# A nanobody against a bacterial thioredoxin family protein

A phenylalanine in a surface loop is the landmark of this site on a bacterial thioredoxin family protein. Around it lie the tryptophan next to the cysteine motif, stretches of accessible backbone, and polar and acidic side chains. The binder is a nanobody of 121 residues. All structures and binding effects here are computed, and none has been tested at the bench.

Target sequence: MKQRKRILGGLAGAALIVSSTTAIAQANREESIYPEPEVAPKEIKAALAKAGREHKRVILDFGGDWCGDCRVLDRFFHQEPNASLVKAHFVLVHVNIGQFDRNQEIAKQYGVPLAKGVPALAVLDAKGHPVFSQKQGEFESMRKMDPASVTQFLKRWKR

Starting nanobody: DVQLVESGGGLVQPGGSLRLSCAASGFTFSTWIMGWFRQAPGKEREFIGAILVSSGETYYEVSEKGRFTISRDNSKNTLYLQMNSLRPEDTAVYYCAAISPENTLFGWAYWGQGTLVTVSS

Structure prediction before any mutation:
């Protein structure tokens, strides 16, 4: 052991420093919108249960943190009046698609063609039936997307 | 048979530019998702970005945005990566890859053989 930790006799200090890669990843995750891809089935199940209890619908938002348009849409979801509409009528679930290579089976299940672009949305009733699924690129181009268009979408597909 | 063949790699000075090409054959290019990856010696393969060939819409890993541009030419079934302001840490083998819209469950199932880019003074 060529340790520079001689002042603090414990080797645990070196182990904590070795976690610096993890700490950097954790700091970057503070800006994260999309959780790890593997949690999506559990989060969807929980969202459907919550939507049933609260008489809401579920929005599935397919994308990733690397996606600029996905970040813009999420910002619009969190601005008024959209933030209040989402809170009142929906349970929002972010489904991480990795580099277009994760959770493809979930997208297929809900009729969301990821090859047509992201962000891509589906709206489910509380039993998990899609009441809307994006078939054409309605939201993959942020050149035309604005908060009012998101507002109209939320008003149309709320329960 | 799906084939992806990269070209355009080579030795370039720091601050220089390089354009890589990926010639695609054996599938309907215009309906697929195409992407660029790289792998530096001793490192894990790294995603650079993707393009939806149909619309031309591009998606980049955040750290690469601004220096690299993905484009395509549907008439030539060719994917491009324009790399600007190159740095020694960009030294890697660069790969194009593809996702079939019919078999998205397999992810990035199709890969080229790679082209080496060396950035050195």
């Amino acid at each position: 052991m060529k340790q520079r930790k001689r002042i603090l006799g414990g080797l645990a200090g070196a182990a904590l420093i070795v976690s610096s890669t993890t700490a950097i990843a954790q700091a970057n995750r503070e800006e994260s919108i999309y959780p790890e891809p593997e949690v999506a089935p559990k989060e969807i199940k929980a969202a459907l249960a919550k939507a049933g209890r609260e008489h809401k619908r579920v929005i599935l938002d397919f994308g990733g943190d690397w996606c600029g348009d996905c970040r813009v849409l999420d910002r619009f979801f969190h601005q008024e009046p959209n933030a209040s509409l989402v809170k009142a009528h929906f349970v929002l679930v972010h489904v991480n698609i990795g580099q277009f290579d994760r959770n493809q089976e979930i997208a297929k299940q809900y009729g969301v063609p990821l090859a047509k672009g992201v962000p891509a949305l589906a709206v489910l009733d509380a039993k998990g039936h899609p009441v809307f699924s994006q078939k054409q690129g309605e939201f993959e181009s942020m050149r035309k997307m604005d908060p009012a268009s998101v507002t109209q979408f939320l008003k149309r597909w709320k329960r | 048979d799906v084939q992806l063949v990269e070209s355009g790699g080579g030795l370039v000075q720091p601050g220089g530019s390089l354009r890589l090409s990926c010639a695609a054959s054996g599938f309907t290019f215009s309906t697929w998702i195409m992407g660029w990856f790289r792998q530096a010696p001793g490192k894990e393969r790294e995603f650079i970005g993707a393009i939806l060939v149909s619309s031309g819409e591009t998606y980049y890993e955040v750290s690469e945005k601004g220096r690299f541009t993905i484009s395509r030419d549907n008439s030539k079934n060719t994917l491009y990566l324009q790399m600007n302001s190159l740095r020694p840490e960009d030294t890697a083998v660069y790969y194009c890859a593809a996702i079939s819209p019919e078999n998205t469950l397999f992810g990035w199932a199709y890969w080229g053989q790679g082209t080496l880019v060396t950035v050195s003074s």

Numbering is sequential along each chain and follows no antibody scheme. In the starting model, binder Ile33, Ala50, Leu52, Tyr59 and Ile99 gather around that phenylalanine, target Phe100. CDR2 also approaches target Trp66 and Asp69, while CDR3 runs past target Gln99 and Asp101 to the helix bearing Gln104. Each variant is made from and compared with the current lead, initially this design.

## CDR3 at the phenylalanine loop

Under Trp108Leu, predicted affinity falls sharply. Binder Trp108 lies against target Asp101 and hydrogen bonds to the backbone of target Gln99, whereas the leucine variant cannot be placed reliably. Leucine has neither the broad ring nor a side-chain donor, and either loss could matter.

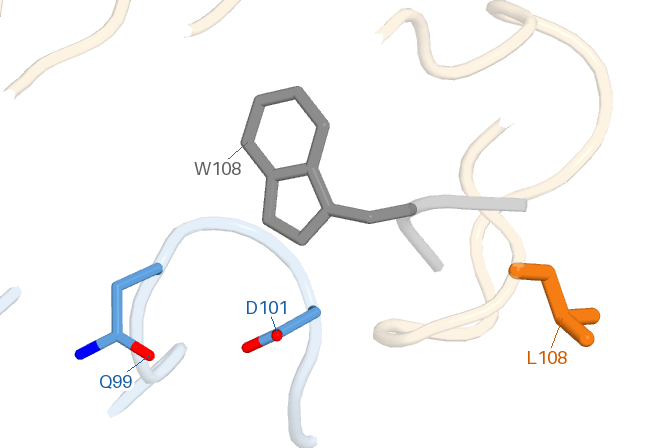
Trp108Leu is laid onto the earlier pose near target Gln99 and Asp101, with the old side chain gray, the new one orange and target residues blue. These views use one predicted model apiece and draw its polar contacts as dashes; the text counts only contacts that most of the models share.

Next it is Ile99Val, and modelled binding worsens greatly. Binder Ile99 rests on target Phe100, and with valine no convincing complex forms. The missing carbon may be needed to reach the ring, though the contacts hardly explain so large an effect.

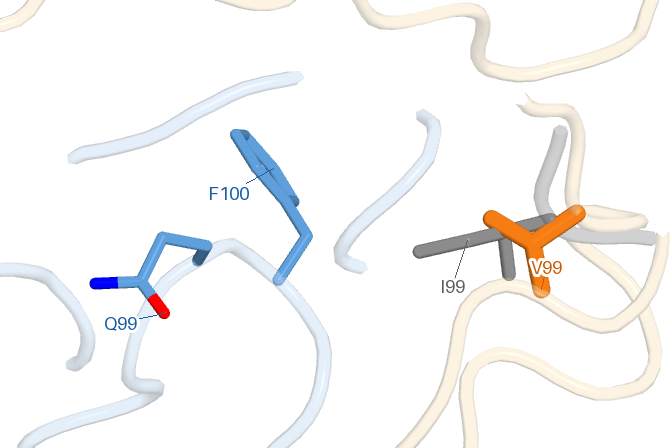
Ile99Val is overlaid on the earlier pose beside target Gln99 and Phe100.

The Trp108Thr mutation severely compromises predicted affinity. Where tryptophan engages target Gln99 and Asp101, threonine leaves the binding mode uncertain. A small polar residue serves no better than an aliphatic one, which suggests that the indole's reach and shape count. The starting design remains the current lead.

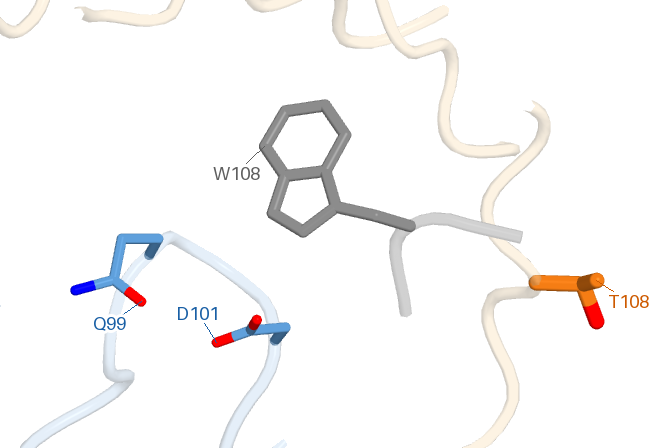
Trp108Thr is superposed on the earlier pose with target Gln99 and Asp101.

## CDR2 at the acidic patch and its neighbours

Think of Glu57Lys as an upgrade to predicted binding. Binder Glu57 holds a negative charge close to target Asp69. Lysine forms a salt bridge with that aspartate, lies along target Glu140 and hydrogen bonds to its backbone. Turning repulsion into attraction is the likely benefit, and this variant becomes the current lead.

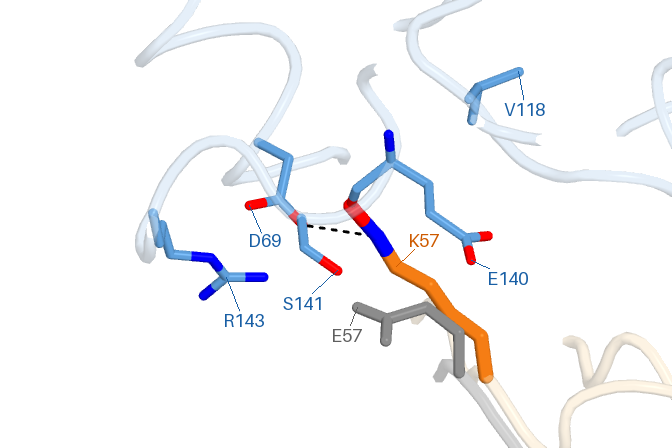
Glu57Lys is shown with target Asp69, Val118, Glu140, Ser141 and Arg143.

Variant Leu52Tyr has much lower computed affinity than the current lead. Binder Leu52 touches target Phe100 and Ala115. Tyrosine keeps both, adds target Lys116 and Gly117, and hydrogen bonds to the backbone of target Leu114. However, the pose shifts: binder Ile33 leaves target Phe100 as binder Trp108 moves onto it, and binder Thr104 leaves target Gln104. The larger ring seems to gain local contacts at the expense of the overall fit, so leucine stays.

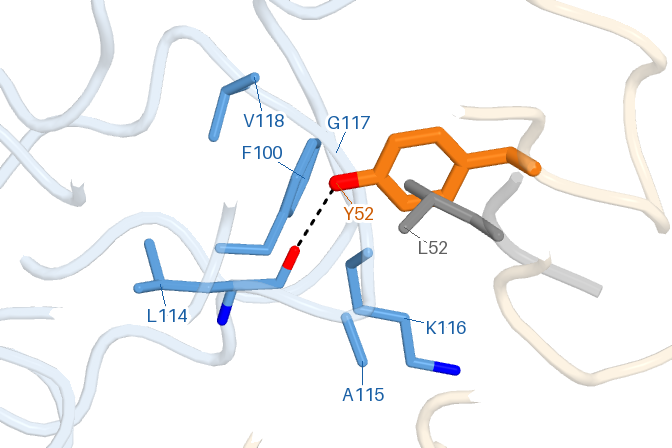
Leu52Tyr is shown with target Phe100 and the stretch from Leu114 to Val118.

Incorporating Lys57Gly is expected to reduce affinity greatly. The salt bridge to target Asp69 and the hydrogen bond to target Glu140 disappear, leaving only a glancing contact with the latter. Lysine is retained, since it apparently contributes something beyond removing the original negative charge.

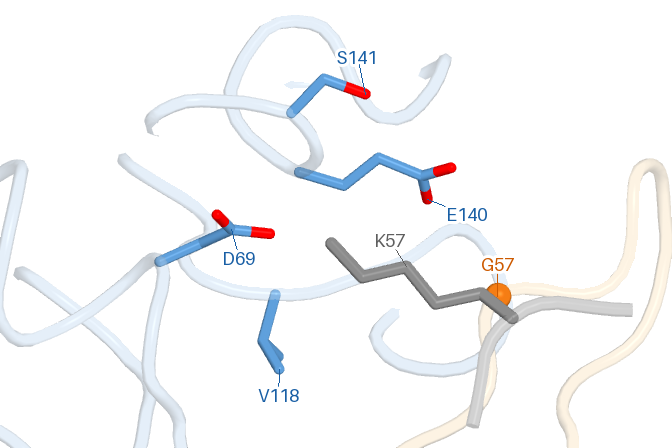
Lys57Gly is shown with target Asp69, Val118, Glu140 and Ser141.

## CDR3 along the helix

Under Leu105Gly, predicted affinity goes up. Binder Leu105 leans on target Glu105, while glycine only brushes that residue and target Gln104. Nearby, though, the backbone of binder Gly107 gains a hydrogen bond to target Gln104. Less bulk or greater torsional freedom may let the loop settle against the helix. Gly105 joins Lys57 in the current lead.

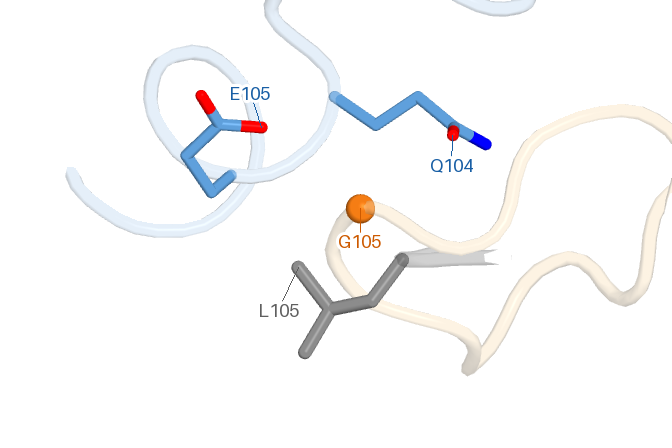
Leu105Gly is shown beside target Gln104 and Glu105.

When it is Thr104Phe that is introduced, modelled binding worsens. In the current lead, binder Thr104 contacts target Lys108. Phenylalanine instead lies against target Gln104 and Leu114 and bonds to the glutamine through its backbone, while binder Gly107 loses its own bond there. This looks like a poor exchange, and threonine is kept.

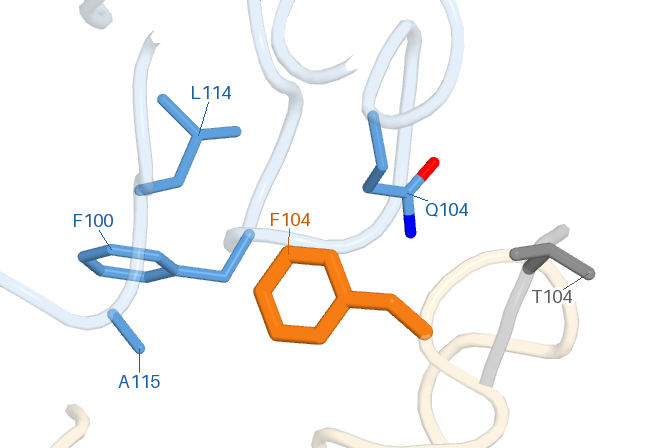
Thr104Phe is shown with the old binder laid onto the new pose, near target Phe100, Gln104, Leu114 and Ala115.

## The aromatic patch and the CDR3 backbone

The Tyr59Val mutation badly compromises predicted affinity. Binder Tyr59 nestles among target Trp66, Phe100 and Val118 and hydrogen bonds to the Val118 backbone. The valine variant has no dependable docking geometry. A short branched side chain probably cannot span this patch, even though it is hydrophobic.

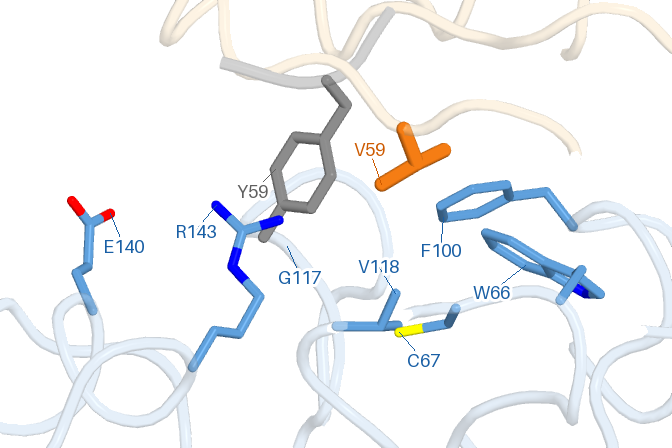
Tyr59Val is shown among target residues including Trp66, Cys67, Phe100 and Val118.

Think of Gly107Glu as a downgrade to expected binding. The backbone bond from binder Gly107 to target Gln104 is lost, and glutamate merely grazes target Asp101, although binder Phe106 gains contact with the glutamine. The loop may need glycine's flexibility, or the new carboxylate may sit poorly near the aspartate. Glycine stays.

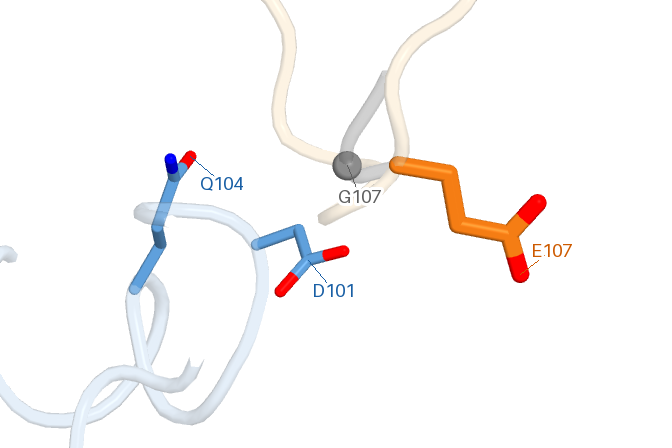
Gly107Glu is shown with target Asp101 and Gln104.

Variant Tyr59Ser falls far below the current lead in computed affinity. With tyrosine's ring gone from target Trp66, Phe100 and Val118, the model again finds no trustworthy arrangement. Serine offers a hydroxyl, but presumably has too little reach and surface for this position.

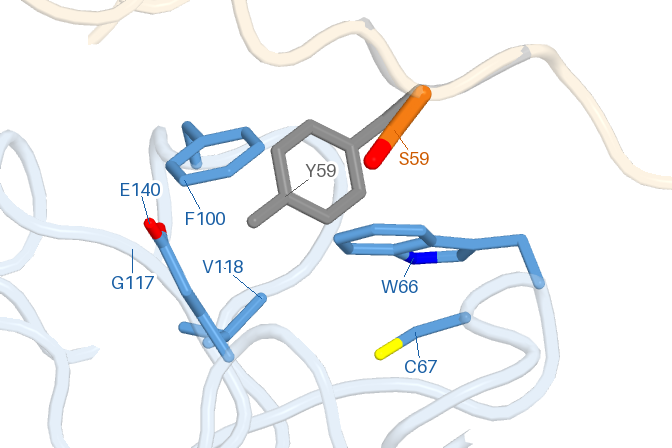
Tyr59Ser is laid onto the earlier pose near target Trp66, Cys67, Phe100 and Val118.

Incorporating Tyr59Phe leaves predicted affinity about the same. Phenylalanine gives up the hydrogen bond but still covers target Trp66, Phe100 and Val118. Elsewhere, binder Val62 leaves target Trp66, binder Asn103 gains contact with target Gln104 and a bond to the target Val112 backbone, and the backbone of binder Phe106 bonds to target Gln104. Those changes may offer some compensation, but alongside valine and serine the result suggests that the ring matters more than the hydroxyl. The current lead keeps tyrosine.

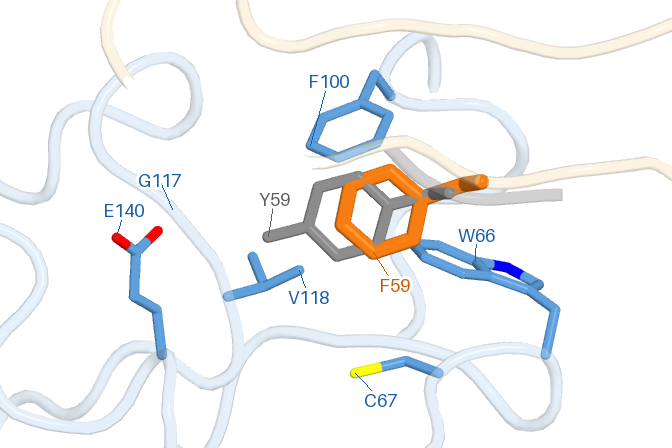
Tyr59Phe is shown with target Trp66, Cys67, Phe100, Gly117, Val118 and Glu140.

## The CDRs around the phenylalanine

Under Ile33Trp + Trp108Tyr, predicted affinity drops steeply. Binder Ile33 normally contacts target Phe100 and Ala115, and binder Trp108 holds target Gln99 and Asp101, but the double mutant has no well-defined placement. Crowding at position 33 and loss of the indole at 108 are both plausible causes, and this variant cannot separate them. Neither mutation is kept.

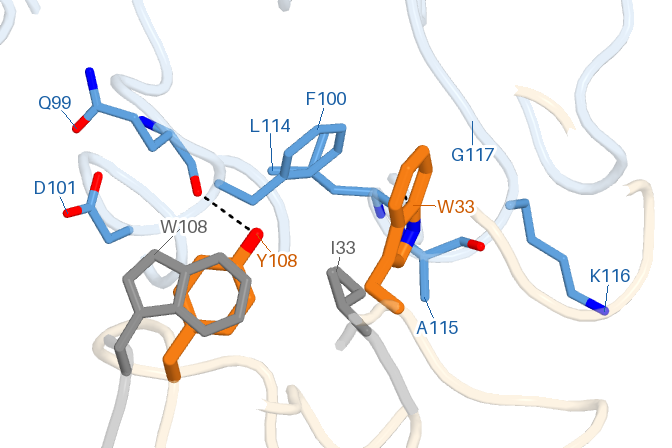
Ile33Trp + Trp108Tyr is shown with target Gln99 to Asp101 and Leu114 to Gly117.

Here it is Ile99Ala, and computed binding weakens. In the current lead, binder Ile99 touches target Phe100 and Asp101, whereas alanine makes no lasting contact. Binder Asn103 picks up target Gln104 and the target Val112 backbone, but binder Gly107 loses its hydrogen bond. Both shorter replacements suggest that isoleucine fills useful space, and it stays. Alanine's penalty is milder than valine's, but the two are made in different leads and establish no size trend.

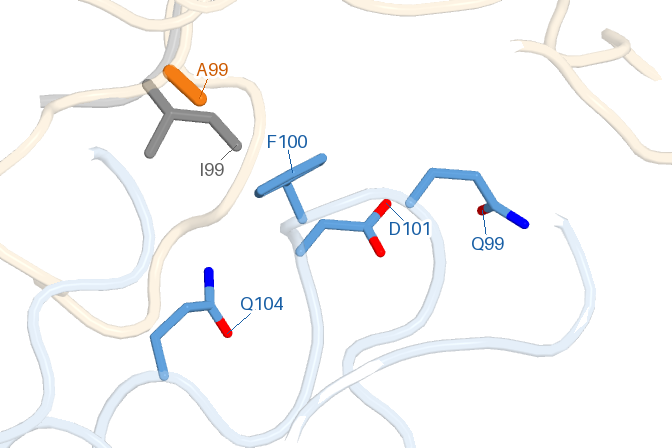
Ile99Ala is shown with target Gln99, Phe100, Asp101 and Gln104.

The Leu52Val + Phe106Lys pair boosts predicted affinity. Binder position 52 trades target Phe100 and Ala115 for target Lys116. Binder Phe106 only skims target Gln104, while Lys106 hydrogen bonds to it through the backbone. In addition, binder Ser55 bonds to target Glu140, and binder Asn103 settles against target Gln104 and Lys108. Both loops may be seating better, but neither mutation can be credited alone. They are carried forward together.

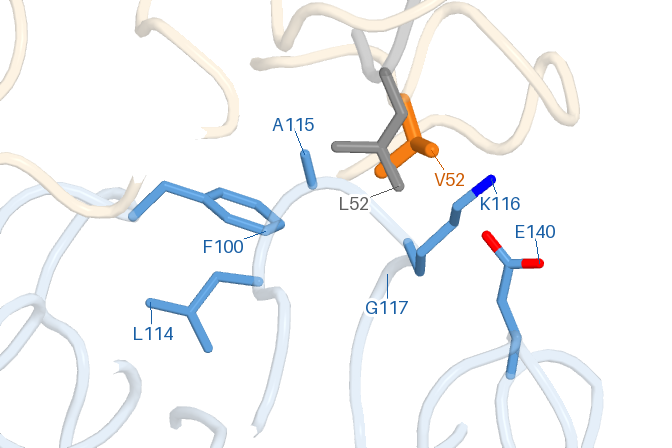
Leu52Val is shown with target Phe100, Leu114 to Gly117, and Glu140.

## The whole interface

The best design carries Leu52Val + Glu57Lys + Leu105Gly + Phe106Lys. It is predicted to bind far better than the start, and its interface is modelled with confidence.

Final nanobody: DVQLVESGGGLVQPGGSLRLSCAASGFTFSTWIMGWFRQAPGKEREFIGAIVVSSGKTYYEVSEKGRFTISRDNSKNTLYLQMNSLRPEDTAVYYCAAISPENTGKGWAYWGQGTLVTVSS

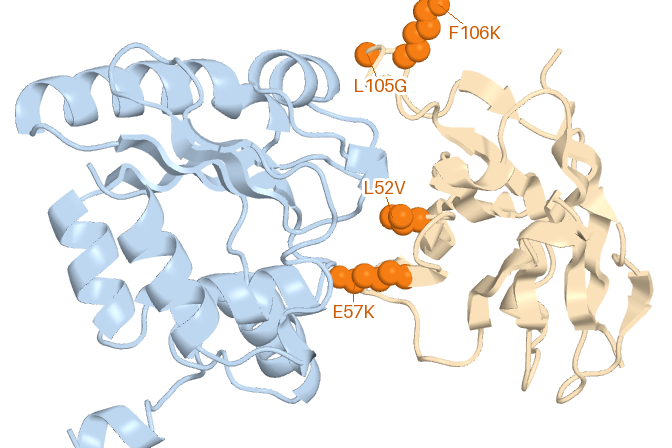
The final complex is shown with the target pale blue, the binder pale orange and the side chains that differ from the start as orange spheres.

The predictions favor a closely fitted hydrophobic core around target Phe100, built from binder Ile33, Ala50, Ile99 and an aromatic ring at 59. That ring also covers target Trp66 and Val118, and tyrosine or phenylalanine serves about equally. Binder position 108 prefers tryptophan, which lies against target Asp101 and bonds to the target Gln99 backbone.

At the edges, the models favor polar complementarity. Lysine at binder 57 suits target Asp69 and Glu140. Glycines at binder 105 and 107 appear to help the CDR3 backbone hydrogen bond to target Gln104, and binder Val52 and Lys106 are favored as a pair.

The changes to avoid in the binder, on these predictions, are shortening Ile99, removing the ring at 59, replacing Trp108, putting glycine at 57 or glutamate at 57 or 107, and introducing bulky aromatics at 52 or 104, even where they add local contacts.